A helical minibinder against a WXG100 protein from Actinoallomurus

The target is a WXG100 family type VII secretion target from Actinoallomurus, and the sequence used may be one domain of it. Its binding site is a long, mostly helical surface, rich in aliphatic and aromatic side chains, with charged residues among them. The binder has 72 residues and three helices. All structures here are computed, and so is every effect on binding; none is measured.

Target sequence: MTELQGVQIDNTTVGRGLSAWDTMSSELQSMWSKAVDRVRALNEEAPWGDGTEGASFWSAYAANGGPEMLCAEGTRLVNEIVNVGPTLRTSVQNITSTDHSLTQTINNNMSV

Starting binder: MATELVKDAFDKLDALREAQDKLVGLISDPEKQELMKEYGLGDLQEVIDEIDEKLEKMYKIAEAVDEFLAAS

Co-folded model of the target and the binder:
């Protein structure tokens, strides 16, 4: 297994990484949604019961927004993580395009 | 600077991991742990494990992008 440890990263390797990011962030969005659905199903079943012990559990569990707040926060974060991919790609492309544009300018100036 | 954009990516990955950890902690209450296991911790744990694997790889991707942008 090869690790990246101060080694120069070329454009091809970064491009593969950005493609993997897009795929993984989309999969992460789907997986998080499945986790949320499972948590909500559990909460609807209310296995802790509605007696004195169940009410005590619910009070601690639902405090400060509880599971619903965490589910919503994670969904928002996953959406933001998905949007990171295109932003990183644009930054990489801008650096690569700058080298290309400089080369074209030099060639044009020598065409007298 | 390029590192600020990647720092934002790291921060978002960290925040999601923290939200996941807190959610698991709420569901794994010791007083009701036997009952929670019966109702679905197994299925949820498989999803959590896959999320953790994706996050690990996404951290490595962010590191590679950071090195590329910093070297430019």
């Amino acid at each position: 297994m090869t690790e990246l440890q101060g080694v120069q990263i070329d454009n091809t390797t970064v491009g593969r990484g950005l493609s993997a990011w897009d795929t993984m962030s989309s999969e992460l969005q789907s997986m998080w949604s499945k986790a949320v659905d499972r948590v909500r199903a559990l909460n609807e079943e209310a296995p802790w019961g509605d007696g004195t012990e169940g009410a005590s559990f619910w009070s601690a569990y639902a405090a400060n927004g509880g599971p619903e707040m965490l589910c919503a926060e994670g969904t928002r974060l996953v959406n933001e993580i998905v949007n990171v991919g295109p932003t990183l790609r644009t930054s990489v492309q801008n650096i690569t395009s700058t080298d290309h544009s400089l080369t074209q300018t030099i060639n044009n100036n020598m065409s007298v | 600077m390029a590192t600020e954009l990647v720092k934002d990516a790291f921060d978002k990955l960290d925040a999601l991991r923290e939200a996941q950890d807190k959610l698991v902690g709420l569901i794994s209450d010791p007083e009701k742990q036997e009952l929670m296991k019966e109702y679905g911790l197994g299925d949820l744990q498989e999803v959590i494990d896959e999320i953790d694997e994706k996050l690990e790889k996404m951290y490595k991707i962010a590191e590679a992008v950071d090195e590329f942008l910093a070297a430019s």

Each mutant is compared with its parent, the best design up to that point. Mutations are always in the binder.

With Ile61→Asp, predicted binding to the target goes down sharply. Ile61, in the third helix, lies against the target's Gly17, Ala20 and Trp21, whereas aspartate only grazes these and Met24. The binder's Phe68 also loses the target's Asp10 and Asn11, though some contacts form elsewhere. This nonpolar patch probably offers a carboxylate nothing in exchange for the water it must shed. Ile61 stays.

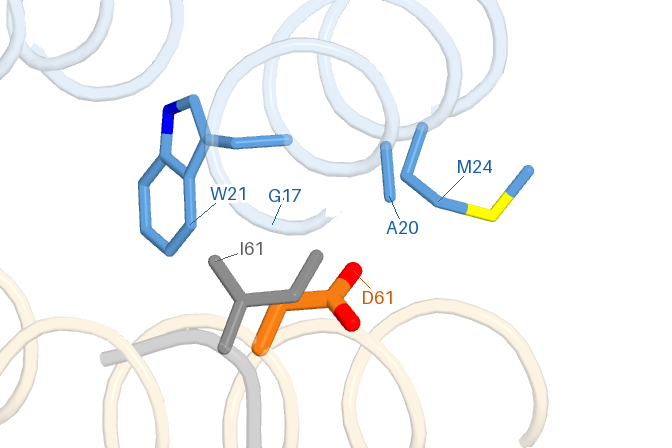
Ile61→Asp beside the target's Gly17, Ala20, Trp21 and Met24, with the old side chain gray, the new one orange and target residues blue. The close-ups each come from a single predicted structure, whose polar contacts are dashed; the discussion ignores those that don't recur across predictions.

The modelled grip of the Asp8→Asn variant tightens. Neither side chain makes a lasting contact with the target from this position in the first helix, so contacts do not explain the gain. Asparagine keeps the shape of aspartate without its charge, and an electrostatic effect is possible. This mutant becomes the parent.

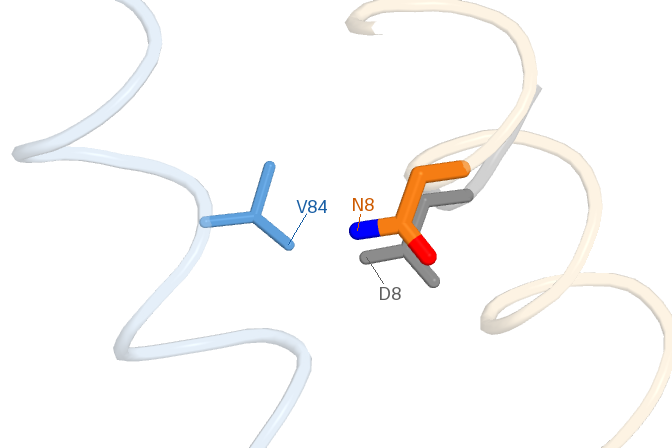
Asp8→Asn, shown with the target's Val84.

In mutant Ala9→Leu, predicted binding is greatly diminished. Ala9 just reaches the target's Trp21 and Val84, and leucine makes full contact with both. More hydrophobic contact would ordinarily help, but the space may be too tight to take a leucine without strain. Alanine is retained.

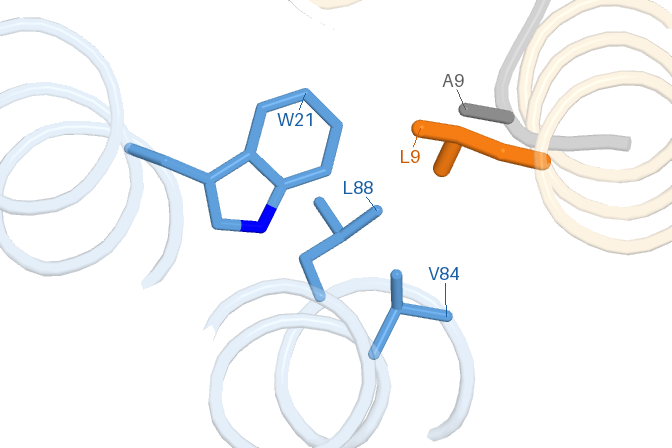
Ala9→Leu with the target's Trp21, Val84 and Leu88.

For Tyr39→Arg, computed binding holds. The tyrosine, in the second helix, rests on the target's Leu42 and Pro47. Arginine only brushes these and Glu45, with no salt bridge, while the binder's Ile27 gains contact with the target's Val39. The loss and gain may offset each other, and the parent stands.

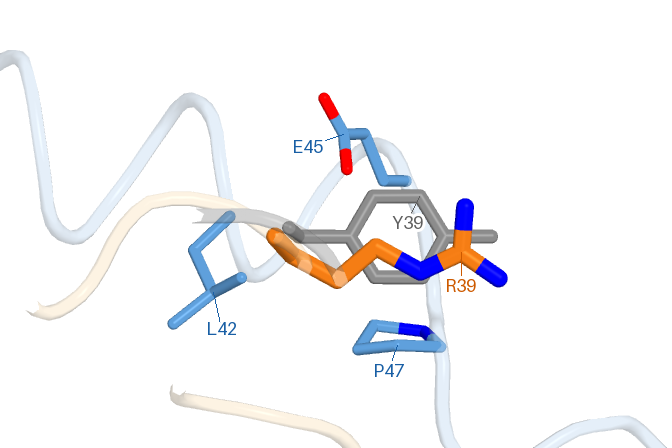
Tyr39→Arg near the target's Leu42, Glu45 and Pro47.

If Leu26→Ile is made, binding is expected to go down. Leu26, late in the first helix, meets the target's Tyr61, Gly66 and Pro67, but isoleucine keeps only Tyr61. The binder's Leu5 also loses the target's Leu88. The two isomers are equally large, which suggests that shape matters: isoleucine branches closer to the backbone and covers this surface less well. The mutation is dropped.

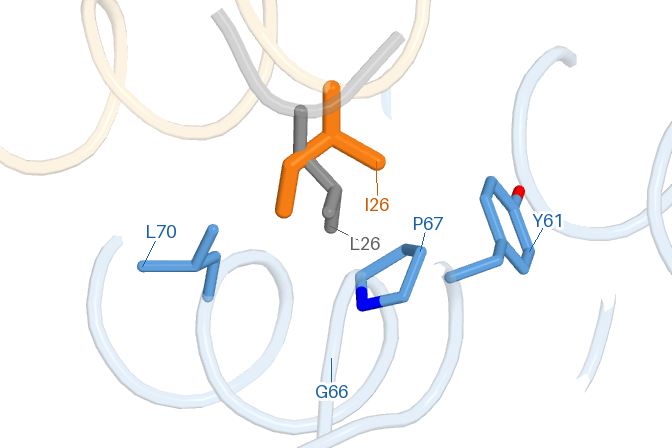
Leu26→Ile with the target's Tyr61, Gly66, Pro67 and Leu70.

The predicted grip of the Leu26→Ala variant loosens. Alanine gives up all of leucine's partners and makes only glancing contact with the target's Leu70. Together with the isoleucine result, this implies that the position needs leucine's reach toward Gly66 and Pro67. Leu26 remains.

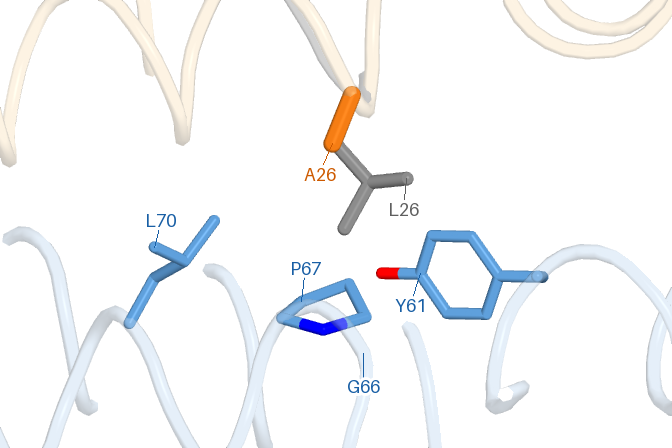
Leu26→Ala with the target's Tyr61, Gly66, Pro67 and Leu70.

Mutant Leu41→Phe shows diminished binding in the model. Leu41, early in the third helix, hardly reaches the target's Leu42, while phenylalanine engages Leu42, Trp48 and Tyr61. The binder's Tyr39 gains aromatic contacts, and its Asp43 forms a salt bridge to the target's Arg38. However, the binder's Met36 loses Leu42 and Trp48, and its Leu26 loses Tyr61. The ring seems to take surface from neighbors that were using it well, and it is not kept.

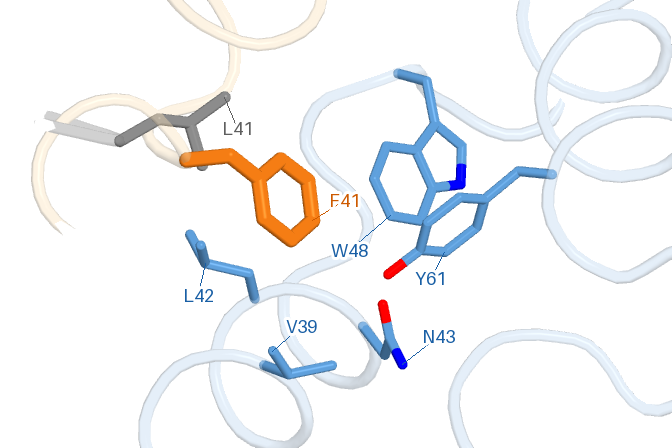
Leu41→Phe among the target's Val39, Leu42, Asn43, Trp48 and Tyr61.

With Asn8→Ala, predicted binding holds. Alanine, like asparagine, has no persistent partner on the target. Since both neutral residues serve about equally, the earlier gain plausibly comes from removing aspartate, with no special role for the amide. Asn8 stays in the parent.

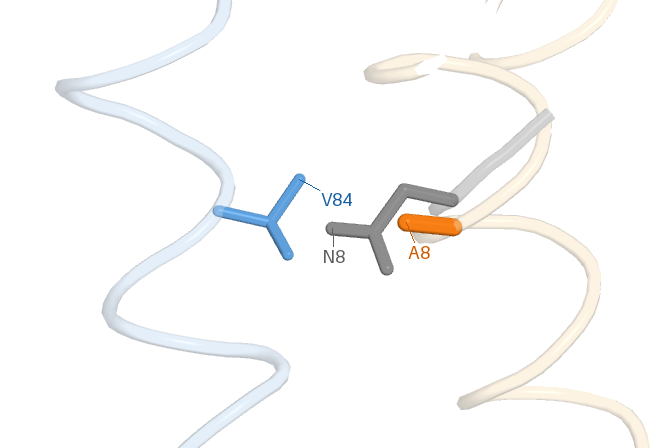
Asn8→Ala, shown with the target's Val84.

Making Met36→Gln sends computed binding down. Met36 extends from the second helix into a hydrophobic cluster formed by the target's Leu42, Trp48, Phe57 and Tyr61. Glutamine is about as long but holds none of these contacts. A flexible thioether fits well among aromatic rings, whereas an amide presumably prefers water. Methionine is retained.

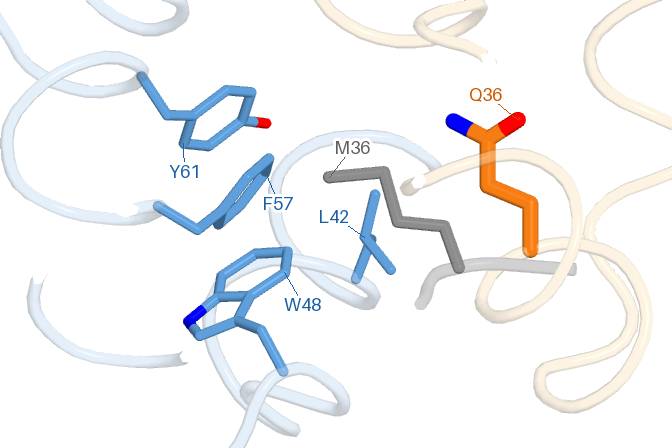
Met36→Gln with the target's Leu42, Trp48, Phe57 and Tyr61.

The grip of the Leu23→Phe variant is predicted to loosen. Leu23, in the first helix, touches the target's Trp32, Pro67 and Leu70, and phenylalanine keeps only the latter two. The binder's Gln20 also loses Trp32, its Met36 loses Trp48 and its Leu5 loses Leu88, although the salt bridge from Asp43 to the target's Arg38 appears. A ring held in leucine's place may disturb the surrounding fit. The parent is unchanged.

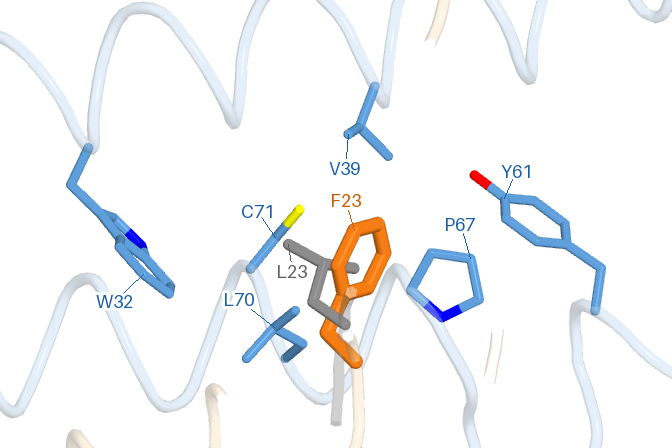
Leu23→Phe with the target's Trp32, Val39, Tyr61, Pro67, Leu70 and Cys71.

In mutant Leu23→His, modelled binding is enhanced. Histidine leaves Trp32, Pro67 and Leu70 for the target's Gly66, and the whole binder shifts. At the start of the first helix, Ala2 now meets the target's Leu88, Leu5 moves from Thr87 and Leu88 to Val84, and Val6 meets Trp21. The binder's Lys12 gives up Val84. Unlike phenylalanine, the more polar ring does not stay against Pro67 and Leu70, and the benefit probably comes from the resulting pose more than from any one contact. This mutant is the new parent.

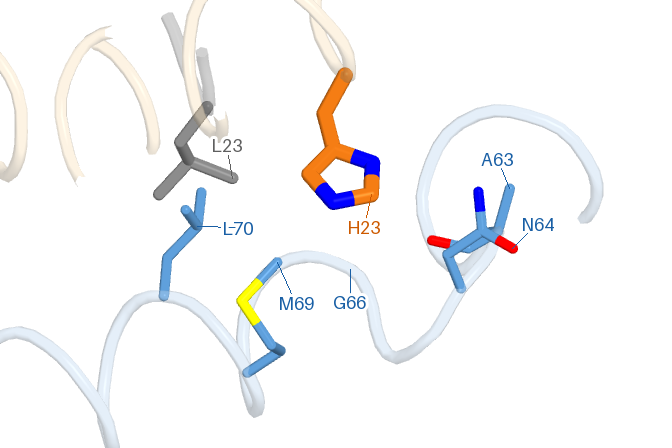
Leu23→His, with the old binder laid onto the new pose, near the target's Ala63, Asn64, Gly66, Met69 and Leu70.

For Ser72→Ala, binding is expected to hold. Either residue, at the binder's C-terminus, lies against the target's Ile95. The hydroxyl apparently contributes little, and serine is left in place.

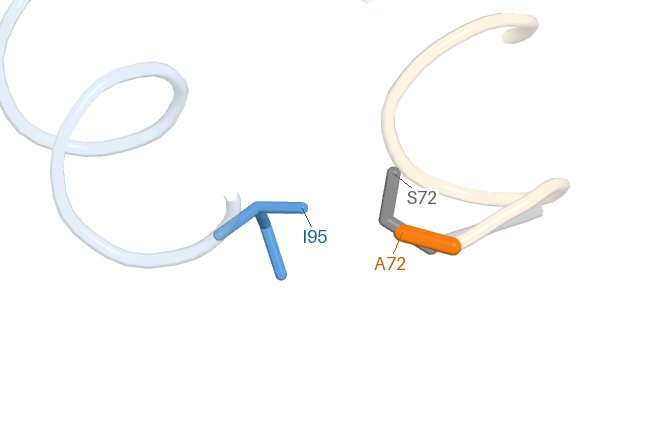
Ser72→Ala beside the target's Ile95.

If Ile51→Met is made, predicted binding stays put. Ile51, midway along the third helix, contacts the target's Leu28 and Leu77. Methionine keeps both and adds Trp32 and Val78, while the binder's Asp43 picks up the target's Ala35. The wider contact may be offset by the cost of ordering a more flexible chain. Ile51 stays.

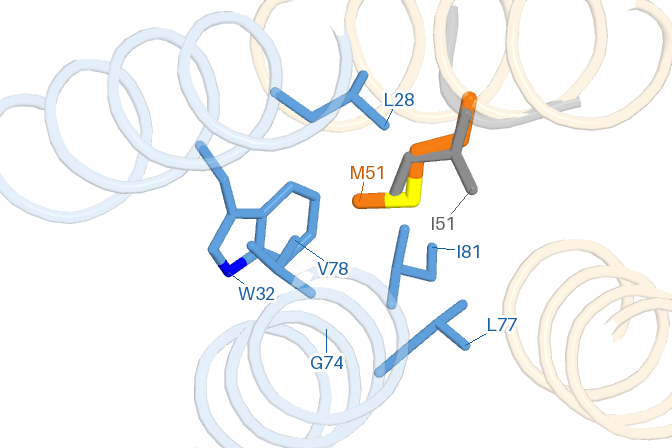
Ile51→Met among the target's Leu28, Trp32, Gly74, Leu77, Val78 and Ile81.

The computed grip of the Lys32→Phe variant loosens markedly. Both side chains, in the second helix, lie against the target's Phe57. The binder's Leu5 gains the target's Thr87 and its Ile48 gains Trp32, but a backbone hydrogen bond between binder Tyr39 and target Tyr61 disappears. These changes do not readily account for so large a loss. Lysine may suit the spot because it can lay its carbon chain on a ring while keeping its charge in water. It is retained.

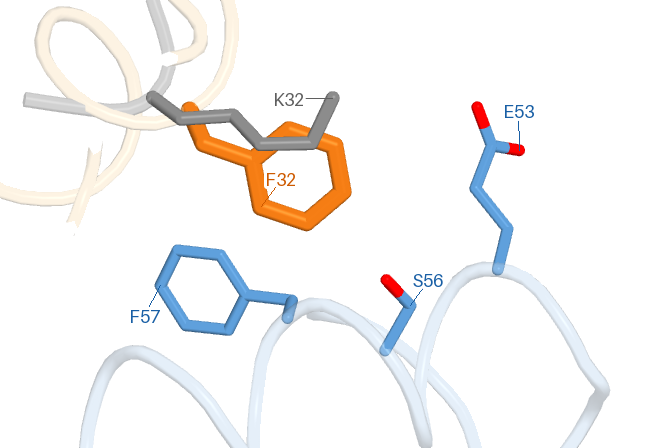
Lys32→Phe with the target's Glu53, Ser56 and Phe57.

Mutant Ala64→Val preserves predicted binding. Alanine, in the third helix, skims the target's Ile9 and Val14, and valine skims Thr13 and Val14. The hydrogen bond from binder Tyr39 to target Tyr61 is lost here too, so its loss alone is unlikely to explain the Lys32→Phe result. The parent stands.

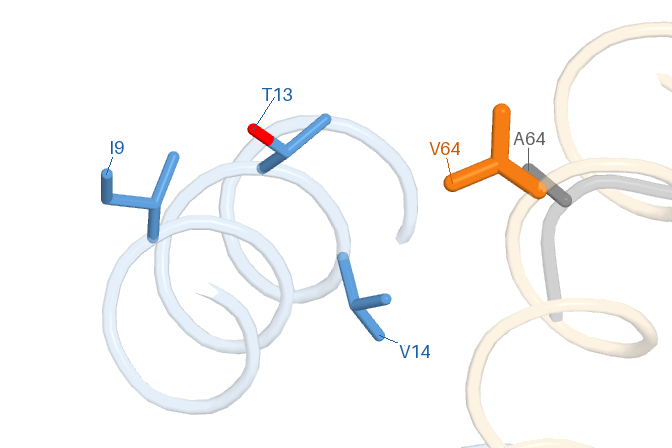
Ala64→Val near the target's Ile9, Thr13 and Val14.

With Gln20→Leu, modelled binding worsens greatly. Gln20, in the first helix, lies on the target's Leu70, whereas leucine goes to Trp32 and the binder shifts. The binder's Leu13 gains the target's Ile81, and its Ala15 and Leu16 gain Leu77, all contacts seen in the starting design. Meanwhile Ala2, Leu5 and Val6 lose the partners they acquired with His23. A hydrophobic residue here seems to draw the helix out of the more favorable pose, and glutamine is kept.

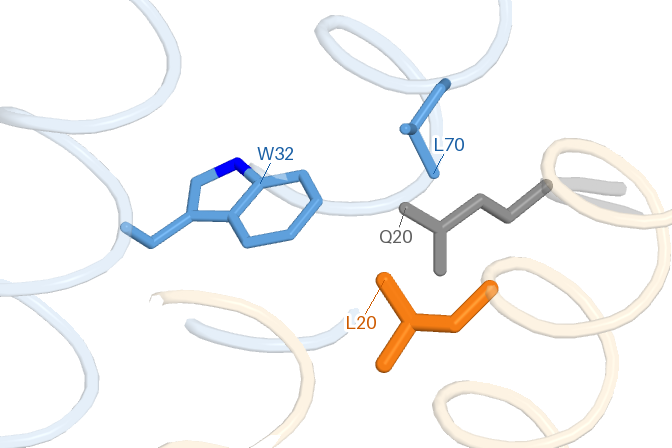
Gln20→Leu, with the old binder laid onto the new pose, beside the target's Trp32 and Leu70.

Making Leu69→Phe leaves computed binding about where it is. Both residues, near the end of the third helix, cover the target's Ser91, Val92 and Ile95. There is evidently room for a ring but no new surface for it to reach. Leu69 remains.

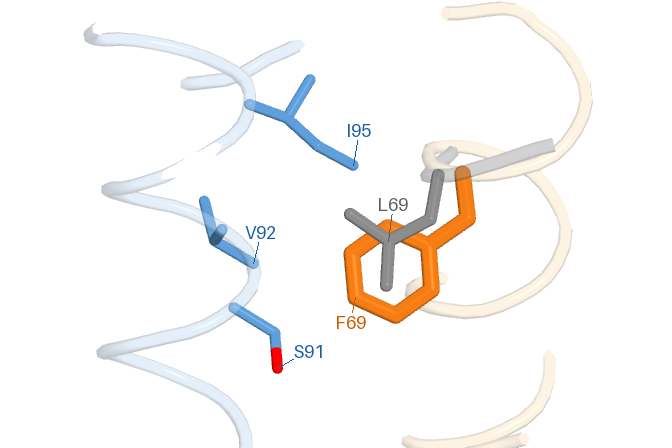
Leu69→Phe against the target's Ser91, Val92 and Ile95.

The predicted grip of the Ala64→Thr variant neither tightens nor loosens. Threonine adds a faint contact with the target's Thr13 to alanine's faint contacts with Ile9 and Val14. As with valine, the side chain seems too peripheral to matter, and alanine stays.

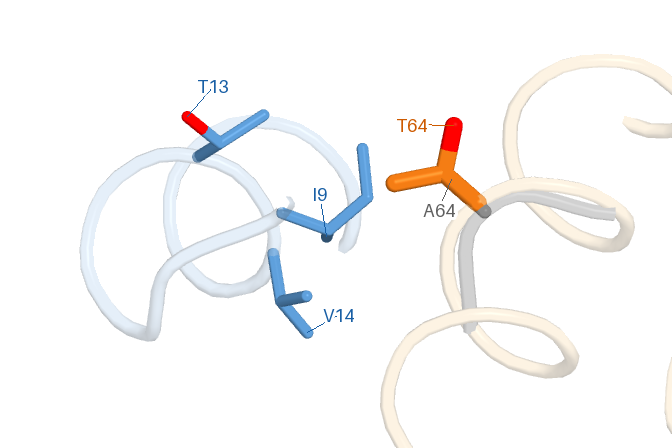
Ala64→Thr near the target's Ile9, Thr13 and Val14.

The best design overall carries Asp8→Asn and Leu23→His. It is predicted to bind far better than the starting binder, and its interface is modelled with confidence.

Final binder: MATELVKNAFDKLDALREAQDKHVGLISDPEKQELMKEYGLGDLQEVIDEIDEKLEKMYKIAEAVDEFLAAS

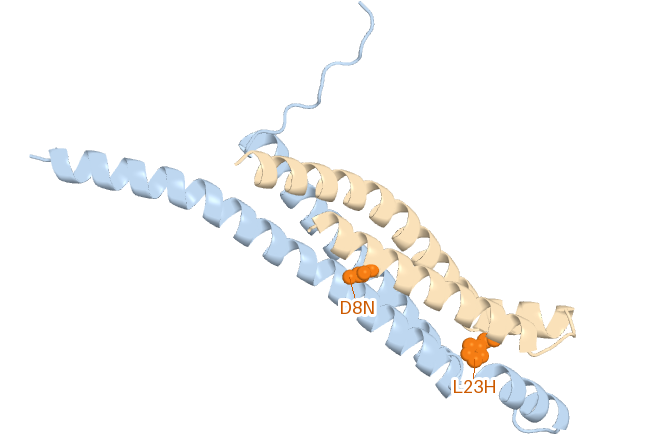
The final complex, with the target pale blue, the binder pale orange and the side chains that differ from the start as orange spheres.

For this target, the predictions favor well-fitted hydrophobic side chains at both ends of the site: Ile61 against the target's Gly17 and Trp21, and Met36 against its Phe57 and Tyr61. Between them, the binder's Leu44, Ile51 and Met58 cover the surface around the target's Trp32, Leu28 and Met24, while Phe68 and Leu69 cover Val92 and its neighbors. Salt bridges join the binder's Lys12, Asp43 and Lys54 to the target's Glu80, Arg38 and Glu27. Of this supporting set, only positions 51 and 69 are tested, and they accept methionine and phenylalanine respectively.

The predictions also favor a neutral residue at binder position 8, lysine at 32, and polar Gln20 and His23, which appear to maintain the preferred pose. Before that pose arises, they favor a small residue at 9 and leucine at 26 and 41, and tolerate arginine at 39. Positions 64 and 72 accept the small substitutions tried. The changes to avoid are a charge or an amide in the hydrophobic patches at 61 and 36, and added hydrophobic character or bulk at 9, 20, 23, 32 and 41, where leucine or phenylalanine lowers predicted binding even when it makes new contacts.